The binder covers a patch made mostly of loops, with short stretches of helix at its edge, on a 4Fe-4S ferredoxin-type domain-containing protein. This surface mixes cysteines, hydrophobic side chains and acidic groups.

The target sequence is: MAIIITDECINCGACEPECPNTAIYEGGVEWSYEEGTEVEGDFQLHNGKTANAGLMNEPVSDDFYFIVSDKCTECVGFHEEPQCAAVCPVDCCLPDPEHVETEATLLQKKAIMHPSEE

The starting design, a 72-residue minibinder, is: PSRAEIERLVREFRRESERDMREAYRTMHELILLAKMGSPSDKELVYETIAAYLVRNGRDARIRRKLRKHIA

Structure prediction before any mutation:
């Protein structure tokens, strides 16, 4: 499952540097696929859709930190558990029931974003 | 939770917040849990400690309302 930050967030910023994919952003900040990853130009997401690495996308939330689900691997292949959840002082980084993903899918997402670490 | 334990963790949090932010967030988590079970005076000490840190680090003042809810 991807991780989601709930509205219990206190905007402390603890989770942001812990993400190996730079999937976590401050509320209101535009984001891109290329930040914290090795993707460049047009590339294919694990679901077959084409994305552009450098395109800046609208923030997912304006009010608190958010996680870009397409950049979230739940730390599979990096750590034994999601590091954002491990560090959150209010425990608001929780499994997202709307993004239930298999370990195989999560490893595929990692391989797309970090091909040199294969 | 004793007041002395909360005061020790407050000192530890302040020291950590200048040097080792990962440990500071772990201590923040512990302080919040203890404050939930503490007296109104304990809750206020923990609130002021954490709020001062968040403000010093440029966080939105609206965070204070969320923090109060967590400590209550």
């Amino acid at each position: 499952m991807a991780i989601i930050i709930t509205d219990e967030c206190i905007n402390c910023g603890a989770c942001e540097p812990e993400c190996p994919n730079t999937a976590i952003y401050e509320g209101g900040v535009e984001w891109s696929y290329e930040e914290g990853t090795e993707v460049e130009g047009d590339f294919q997401l694990h679901n077959g859709k084409t994305a552009n690495a450098g395109l800046m996308n609208e923030p997912v939330s304006d009010d608190f930190y958010f996680i870009v689900s397409d950049k979230c691997t739940e730390c599979v292949g990096f750590h034994e558990e999601p590091q954002c959840a491990a560090v959150c002082p209010v425990d608001c980084c929780l499994p997202d029931p709307e993004h239930v993903e298999t370990e195989a899918t999560l490893l595929q997402k990692k391989a797309i974003m970090h091909p040199s670490e294969e | 939770p004793s007041r002395a334990e909360i005061e020790r963790l407050v000192r530890e949090f302040r020291r950590e917040s200048e040097r080792d932010m990962r440990e500071a967030y772990r201590t923040m988590h512990e302080l919040i849990l203890l404050a939930k079970m503490g007296s109104p005076s304990d809750k206020e000490l923990v609130y002021e400690t954490i709020a001062a840190y968040l403000v010093r680090n440029g966080r939105d003042a609206r965070i204070r309302r969320k923090l109060r809810k967590h400590i209550a």

All structures here, and every verdict on whether a mutation helps or harms binding, are computed rather than measured. Each candidate is made from, and compared with, the best design so far, called the template.

## Isoleucine at 29

What happens with His29Ile, in the binder's second helix? The modelled interface deteriorates sharply. Histidine rests against the target's Pro89 and hydrogen-bonds to its Asp91. An isoleucine side chain cannot form that bond, but this candidate has no reliable placement on the target, so the cause stays open.

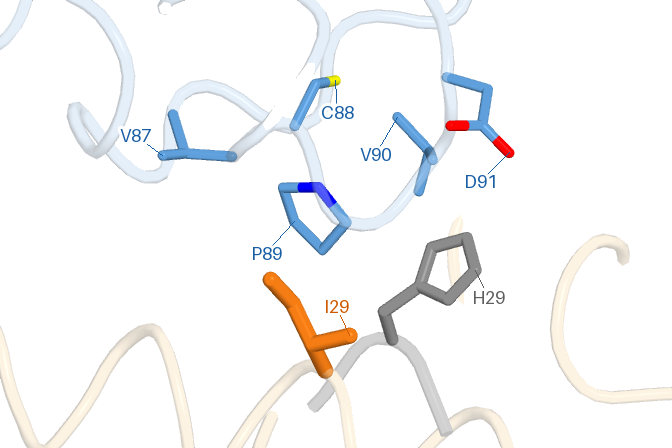
His29Ile near target Pro89 and Asp91, with the old side chain gray, the new one orange and target residues blue. Only one of the repeated predictions is pictured each time, with dashes for its possible hydrogen bonds; a bond that most other predictions lack is treated as absent in the text.

## Leucine at 29

And His29Leu, which branches farther from the backbone? Again the modelled interface deteriorates greatly, leaving no trustworthy arrangement to inspect. Neither branched hydrocarbon stands in for histidine.

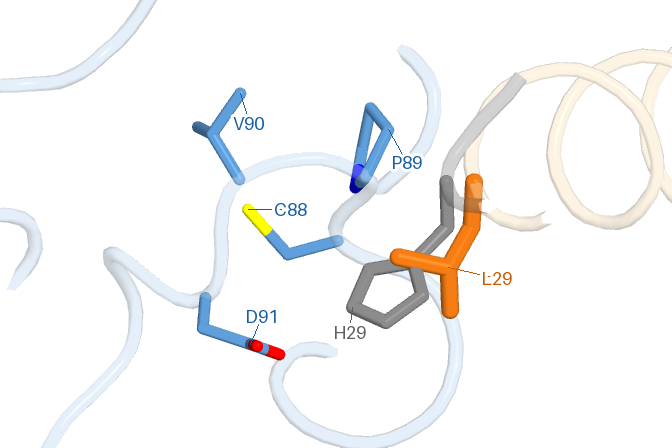
His29Leu beside target Cys88, Pro89, Val90 and Asp91.

## Alanine at 25

One helical turn earlier, what does Tyr25Ala do? The modelled interface improves greatly, and this candidate becomes the template. Tyrosine lies against target Cys12 and Ala14 and hydrogen-bonds to the Cys12 backbone, whereas alanine meets target Val87. The binder's Met21, Arg22 and Leu54 also gain contact with target Ala14, Val87 and Ile10, respectively. Removing the bulky ring probably lets the binder settle more snugly.

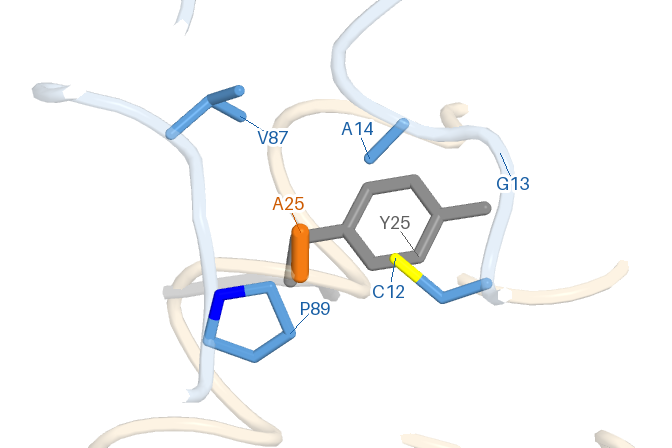
Tyr25Ala among target Cys12, Ala14 and Val87.

## Phenylalanine at 26

What about Arg26Phe next door, exchanging a charge for an aromatic ring? The modelled interface is essentially unchanged, so the template stays. Arginine has no consistent partner on the target, and phenylalanine only grazes its Ala86 and Val87.

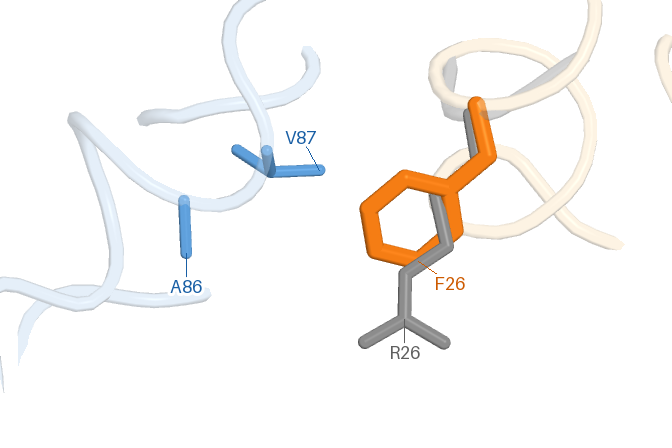
Arg26Phe near target Ala86 and Val87.

## Methionine at 22

How does Arg22Met, on the same helix, fare? The modelled interface deteriorates. Arginine forms a salt bridge with target Glu18 and a hydrogen bond with Gln83, while also touching Val87. Methionine keeps only the Val87 contact, which suggests that the charged tip matters here.

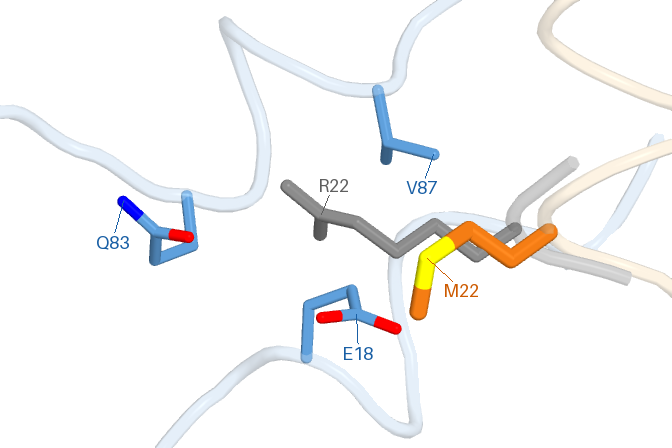
Arg22Met with target Glu18, Gln83 and Val87.

## Aspartate at 63

Over on the binder's fourth helix, what follows from Ile63Asp? The modelled interface improves, and the mutation joins Tyr25Ala in the template. Both side chains sit against target Ile10 and Asn11, but aspartate adds a hydrogen bond to Asn11, whose amide suits a carboxylate. Binder Tyr53 also gains a hydrogen bond to the target's Cys12 backbone. These gains seem to outweigh the packing lost by binder Arg22 and Leu54.

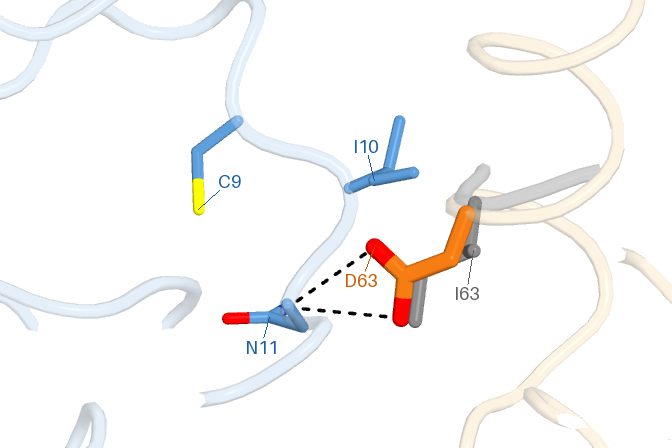
Ile63Asp beside target Cys9, Ile10 and Asn11.

## Lysine at 63

What if Asp63Lys reverses that charge on the binder? The modelled interface deteriorates. Lysine still touches target Asn11 but gives up the hydrogen bond and the contact with Ile10, and binder Lys66 loses its bond to the target's Cys9 backbone. Extra packing along the second helix apparently fails to compensate.

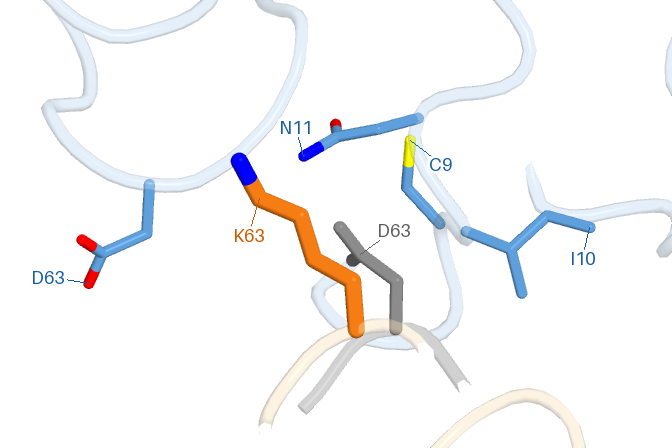
Binder Asp63Lys with target Ile10, Asn11 and the target's own Asp63.

## Arginine at 29

Back on the second helix, where does His29Arg lead? The modelled interface deteriorates. Arginine retains histidine's contact with target Pro89, replaces the hydrogen bond to Asp91 with a salt bridge and bonds to the Cys88 backbone. These contacts look favorable and do not explain the result.

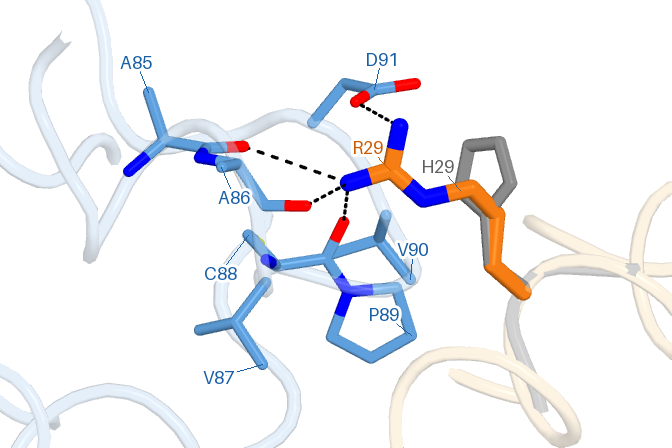
His29Arg near target Cys88, Pro89 and Asp91.

## Leucine at 25

How does the template respond to Ala25Leu? Its modelled interface deteriorates severely. In this template, alanine just brushes target Ala14, Val87 and Pro89, while leucine presses against Cys12 and Ala14. Binder Met21 loses target Ala14, and binder Tyr53 and His70 lose their hydrogen bonds to the target backbone. As with tyrosine, bulk here may prop the surfaces apart.

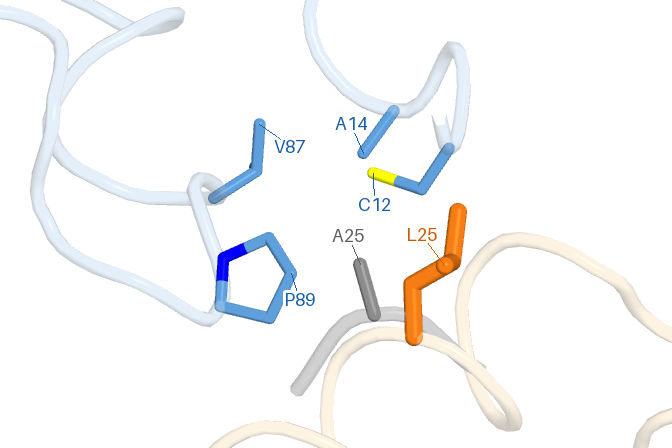
Ala25Leu among target Cys12, Ala14, Val87 and Pro89.

## Isoleucine at 25

What of Ala25Ile, with leucine's size in another shape? The modelled interface deteriorates, though less steeply. Isoleucine contacts target Cys12, Ala14 and Pro89, but binder Met21 and Tyr53 suffer the same losses, and binder Arg59 loses a salt bridge to target Glu26. The larger side chain again seems to gain contacts at the expense of other residues.

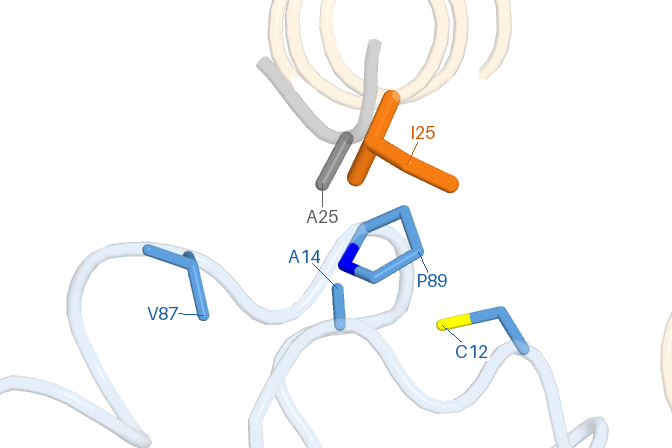
Ala25Ile with target Cys12, Ala14 and Pro89.

## Histidine at 66

What comes of Lys66His in the fourth helix? The modelled interface deteriorates markedly. Like lysine, histidine hydrogen-bonds to the backbone of target Asp7 and Cys9, and it also touches Phe64, so the contacts offer no clear explanation. One possibility is that this acidic neighborhood prefers lysine's positive charge to a mostly neutral ring.

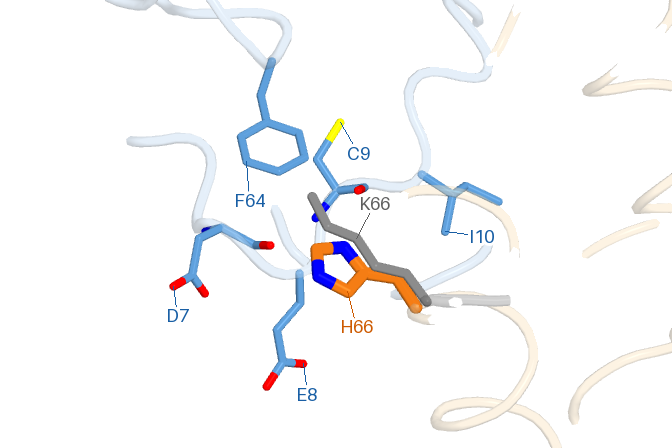
Lys66His beside target Asp7, Cys9 and Phe64.

## Isoleucine at 28

Met28Ile swaps one hydrophobic residue for another in the second helix, so what is the effect? The modelled interface deteriorates sharply. Both residues lean on target Pro89, but binder Tyr53 loses its bond to the target's Cys12 backbone. The stiffer, branched side chain may disturb the fit nearby.

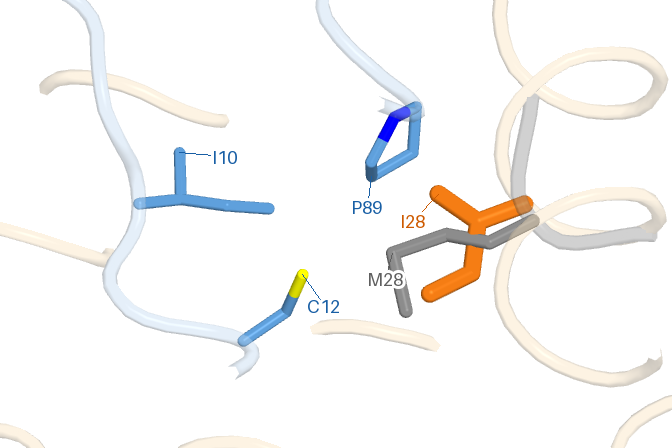
Met28Ile near target Ile10, Cys12 and Pro89.

## Glutamine at 28

And Met28Gln, which is unbranched but polar? Here too the modelled interface deteriorates greatly. Contact with target Pro89 persists, and the same bond from binder Tyr53 disappears. Together, the two candidates suggest that this site favors methionine's combination of flexibility and nonpolar character.

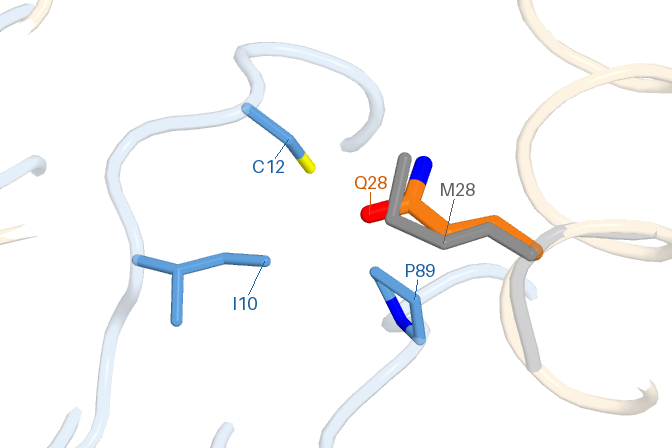
Met28Gln with target Ile10, Cys12 and Pro89.

## Phenylalanine at 26 again

What does Arg26Phe do in the current template? The modelled interface improves, and the mutation is carried forward. Arginine still lacks a steady partner, while the ring now rests on target Val87, a suitable hydrophobic match. Only Ile63Asp distinguishes this template from the one in the earlier test, so that mutation may shift how the binder sits.

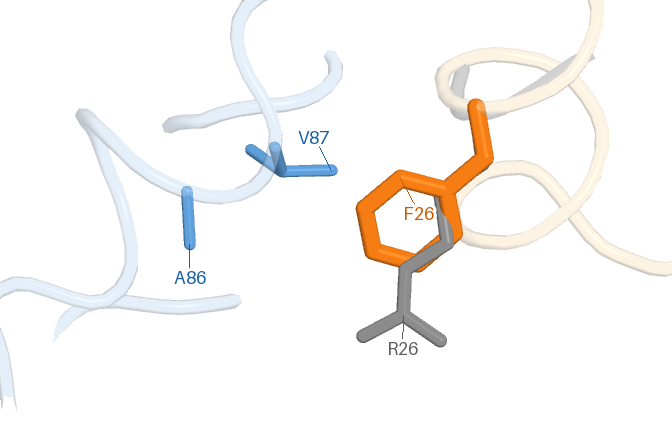
Arg26Phe beside target Ala86 and Val87.

## Leucine at 70

Near the end of the fourth helix, how does His70Leu turn out? The modelled interface deteriorates severely. Leucine preserves the contact with target Val90 but cannot reproduce histidine's hydrogen bond to the Glu8 backbone. That bond plausibly anchors this end of the helix.

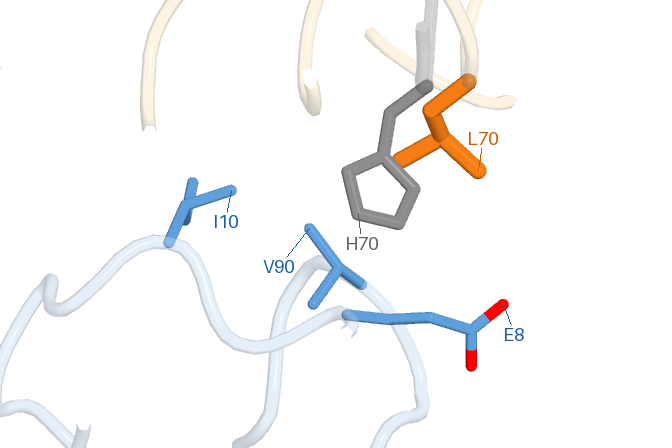
His70Leu among target Glu8, Ile10 and Val90.

## Tyrosine at 63

What happens when the binder takes Asp63Tyr? The modelled interface deteriorates. Tyrosine still touches target Ile10 and Asn11, and reaches the target's Asp63 and Phe64, bonding to their backbone. However, the hydrogen bond to Asn11 goes, as does the one from binder Lys66 to target Cys9. Asp63Lys shares both losses, so these bonds may matter more than a broader footprint.

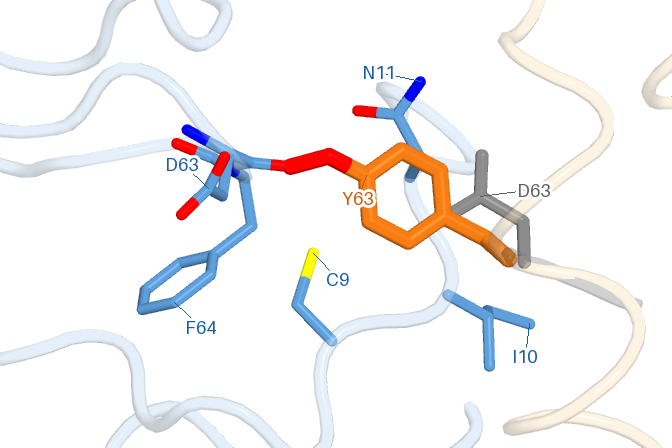
Binder Asp63Tyr with target Ile10, Asn11, Asp63 and Phe64.

## Arginine at 29 again

With Phe26 now in the binder, how does His29Arg behave? The modelled interface deteriorates, this time by a wide margin. Arginine keeps histidine's partners, target Pro89 and Asp91, forming a salt bridge with the latter, and adds bonds to the backbone of Ala85, Ala86 and Cys88. Again the contacts leave the outcome unexplained.

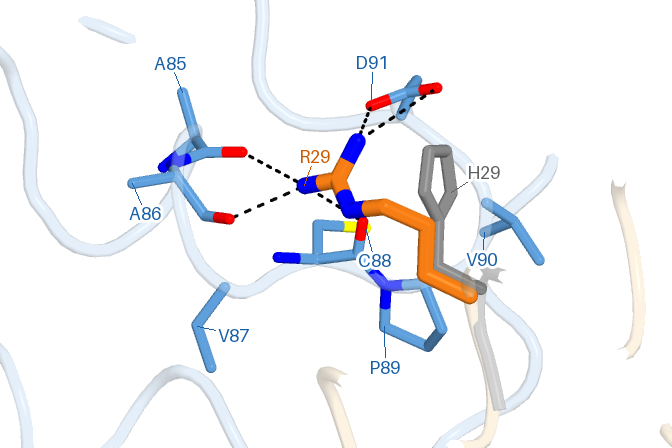
His29Arg near target Ala85, Ala86, Cys88, Pro89 and Asp91.

## Glycine at 29

What if His29Gly removes the side chain altogether? The modelled interface holds about steady, and the template keeps histidine. Glycine scarcely reaches target Pro89 and makes no bond to Asp91, while binder Met28 gains contact with target Cys12. Histidine's bond thus appears dispensable in this template, and poor fit may better explain isoleucine, leucine and arginine.

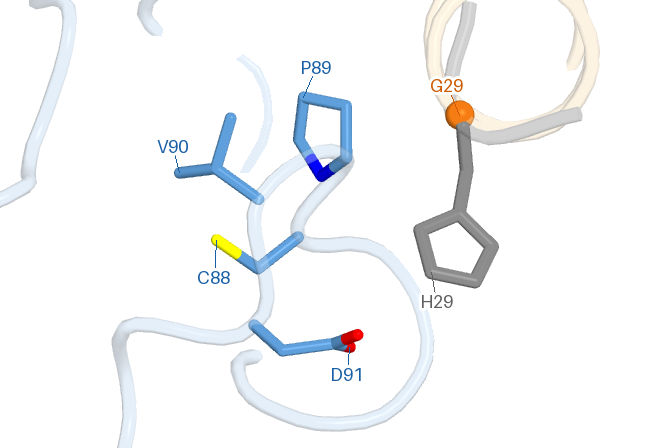
His29Gly beside target Pro89 and Asp91.

## What the target asks of a binder

The best design overall combines Tyr25Ala, Arg26Phe and Ile63Asp. Its modelled interface is confidently predicted and improves greatly on that of the start.

Its sequence is: PSRAEIERLVREFRRESERDMREAAFTMHELILLAKMGSPSDKELVYETIAAYLVRNGRDARDRRKLRKHIA

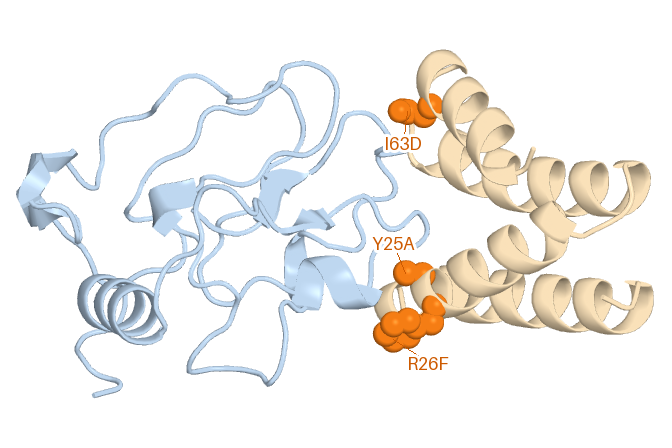
The whole final complex, with the target pale blue, the binder pale orange and the side chains from Tyr25Ala, Arg26Phe and Ile63Asp as orange spheres.

Along the binder's second helix, the predictions favor a close, largely nonpolar fit: a small alanine at 25, phenylalanine at 26 against target Val87, and methionine at 28 against target Pro89. Beside these, they favor arginine at 22 for target Glu18 and Gln83, and accept either histidine or glycine at 29.

Along the fourth helix, they favor well-placed polar groups: aspartate at 63 for target Asn11, lysine at 66 for the backbone of target Asp7 and Cys9, and histidine at 70 for that of target Glu8. In the final model, binder Met21 also touches target Ala14, and binder Arg59 and Arg62 form salt bridges with target Glu26 and Asp63, respectively, though no candidate tests these positions.

The predictions argue against bulk at 25, isoleucine or glutamine at 28, branched hydrocarbons or arginine at 29, and lysine or tyrosine at 63. They also disfavor giving up the charge at 22 or 66, or the hydrogen bond at 70. On this surface, they favor side chains that let the rest of the binder keep its contacts, even when a larger residue would touch more of the target.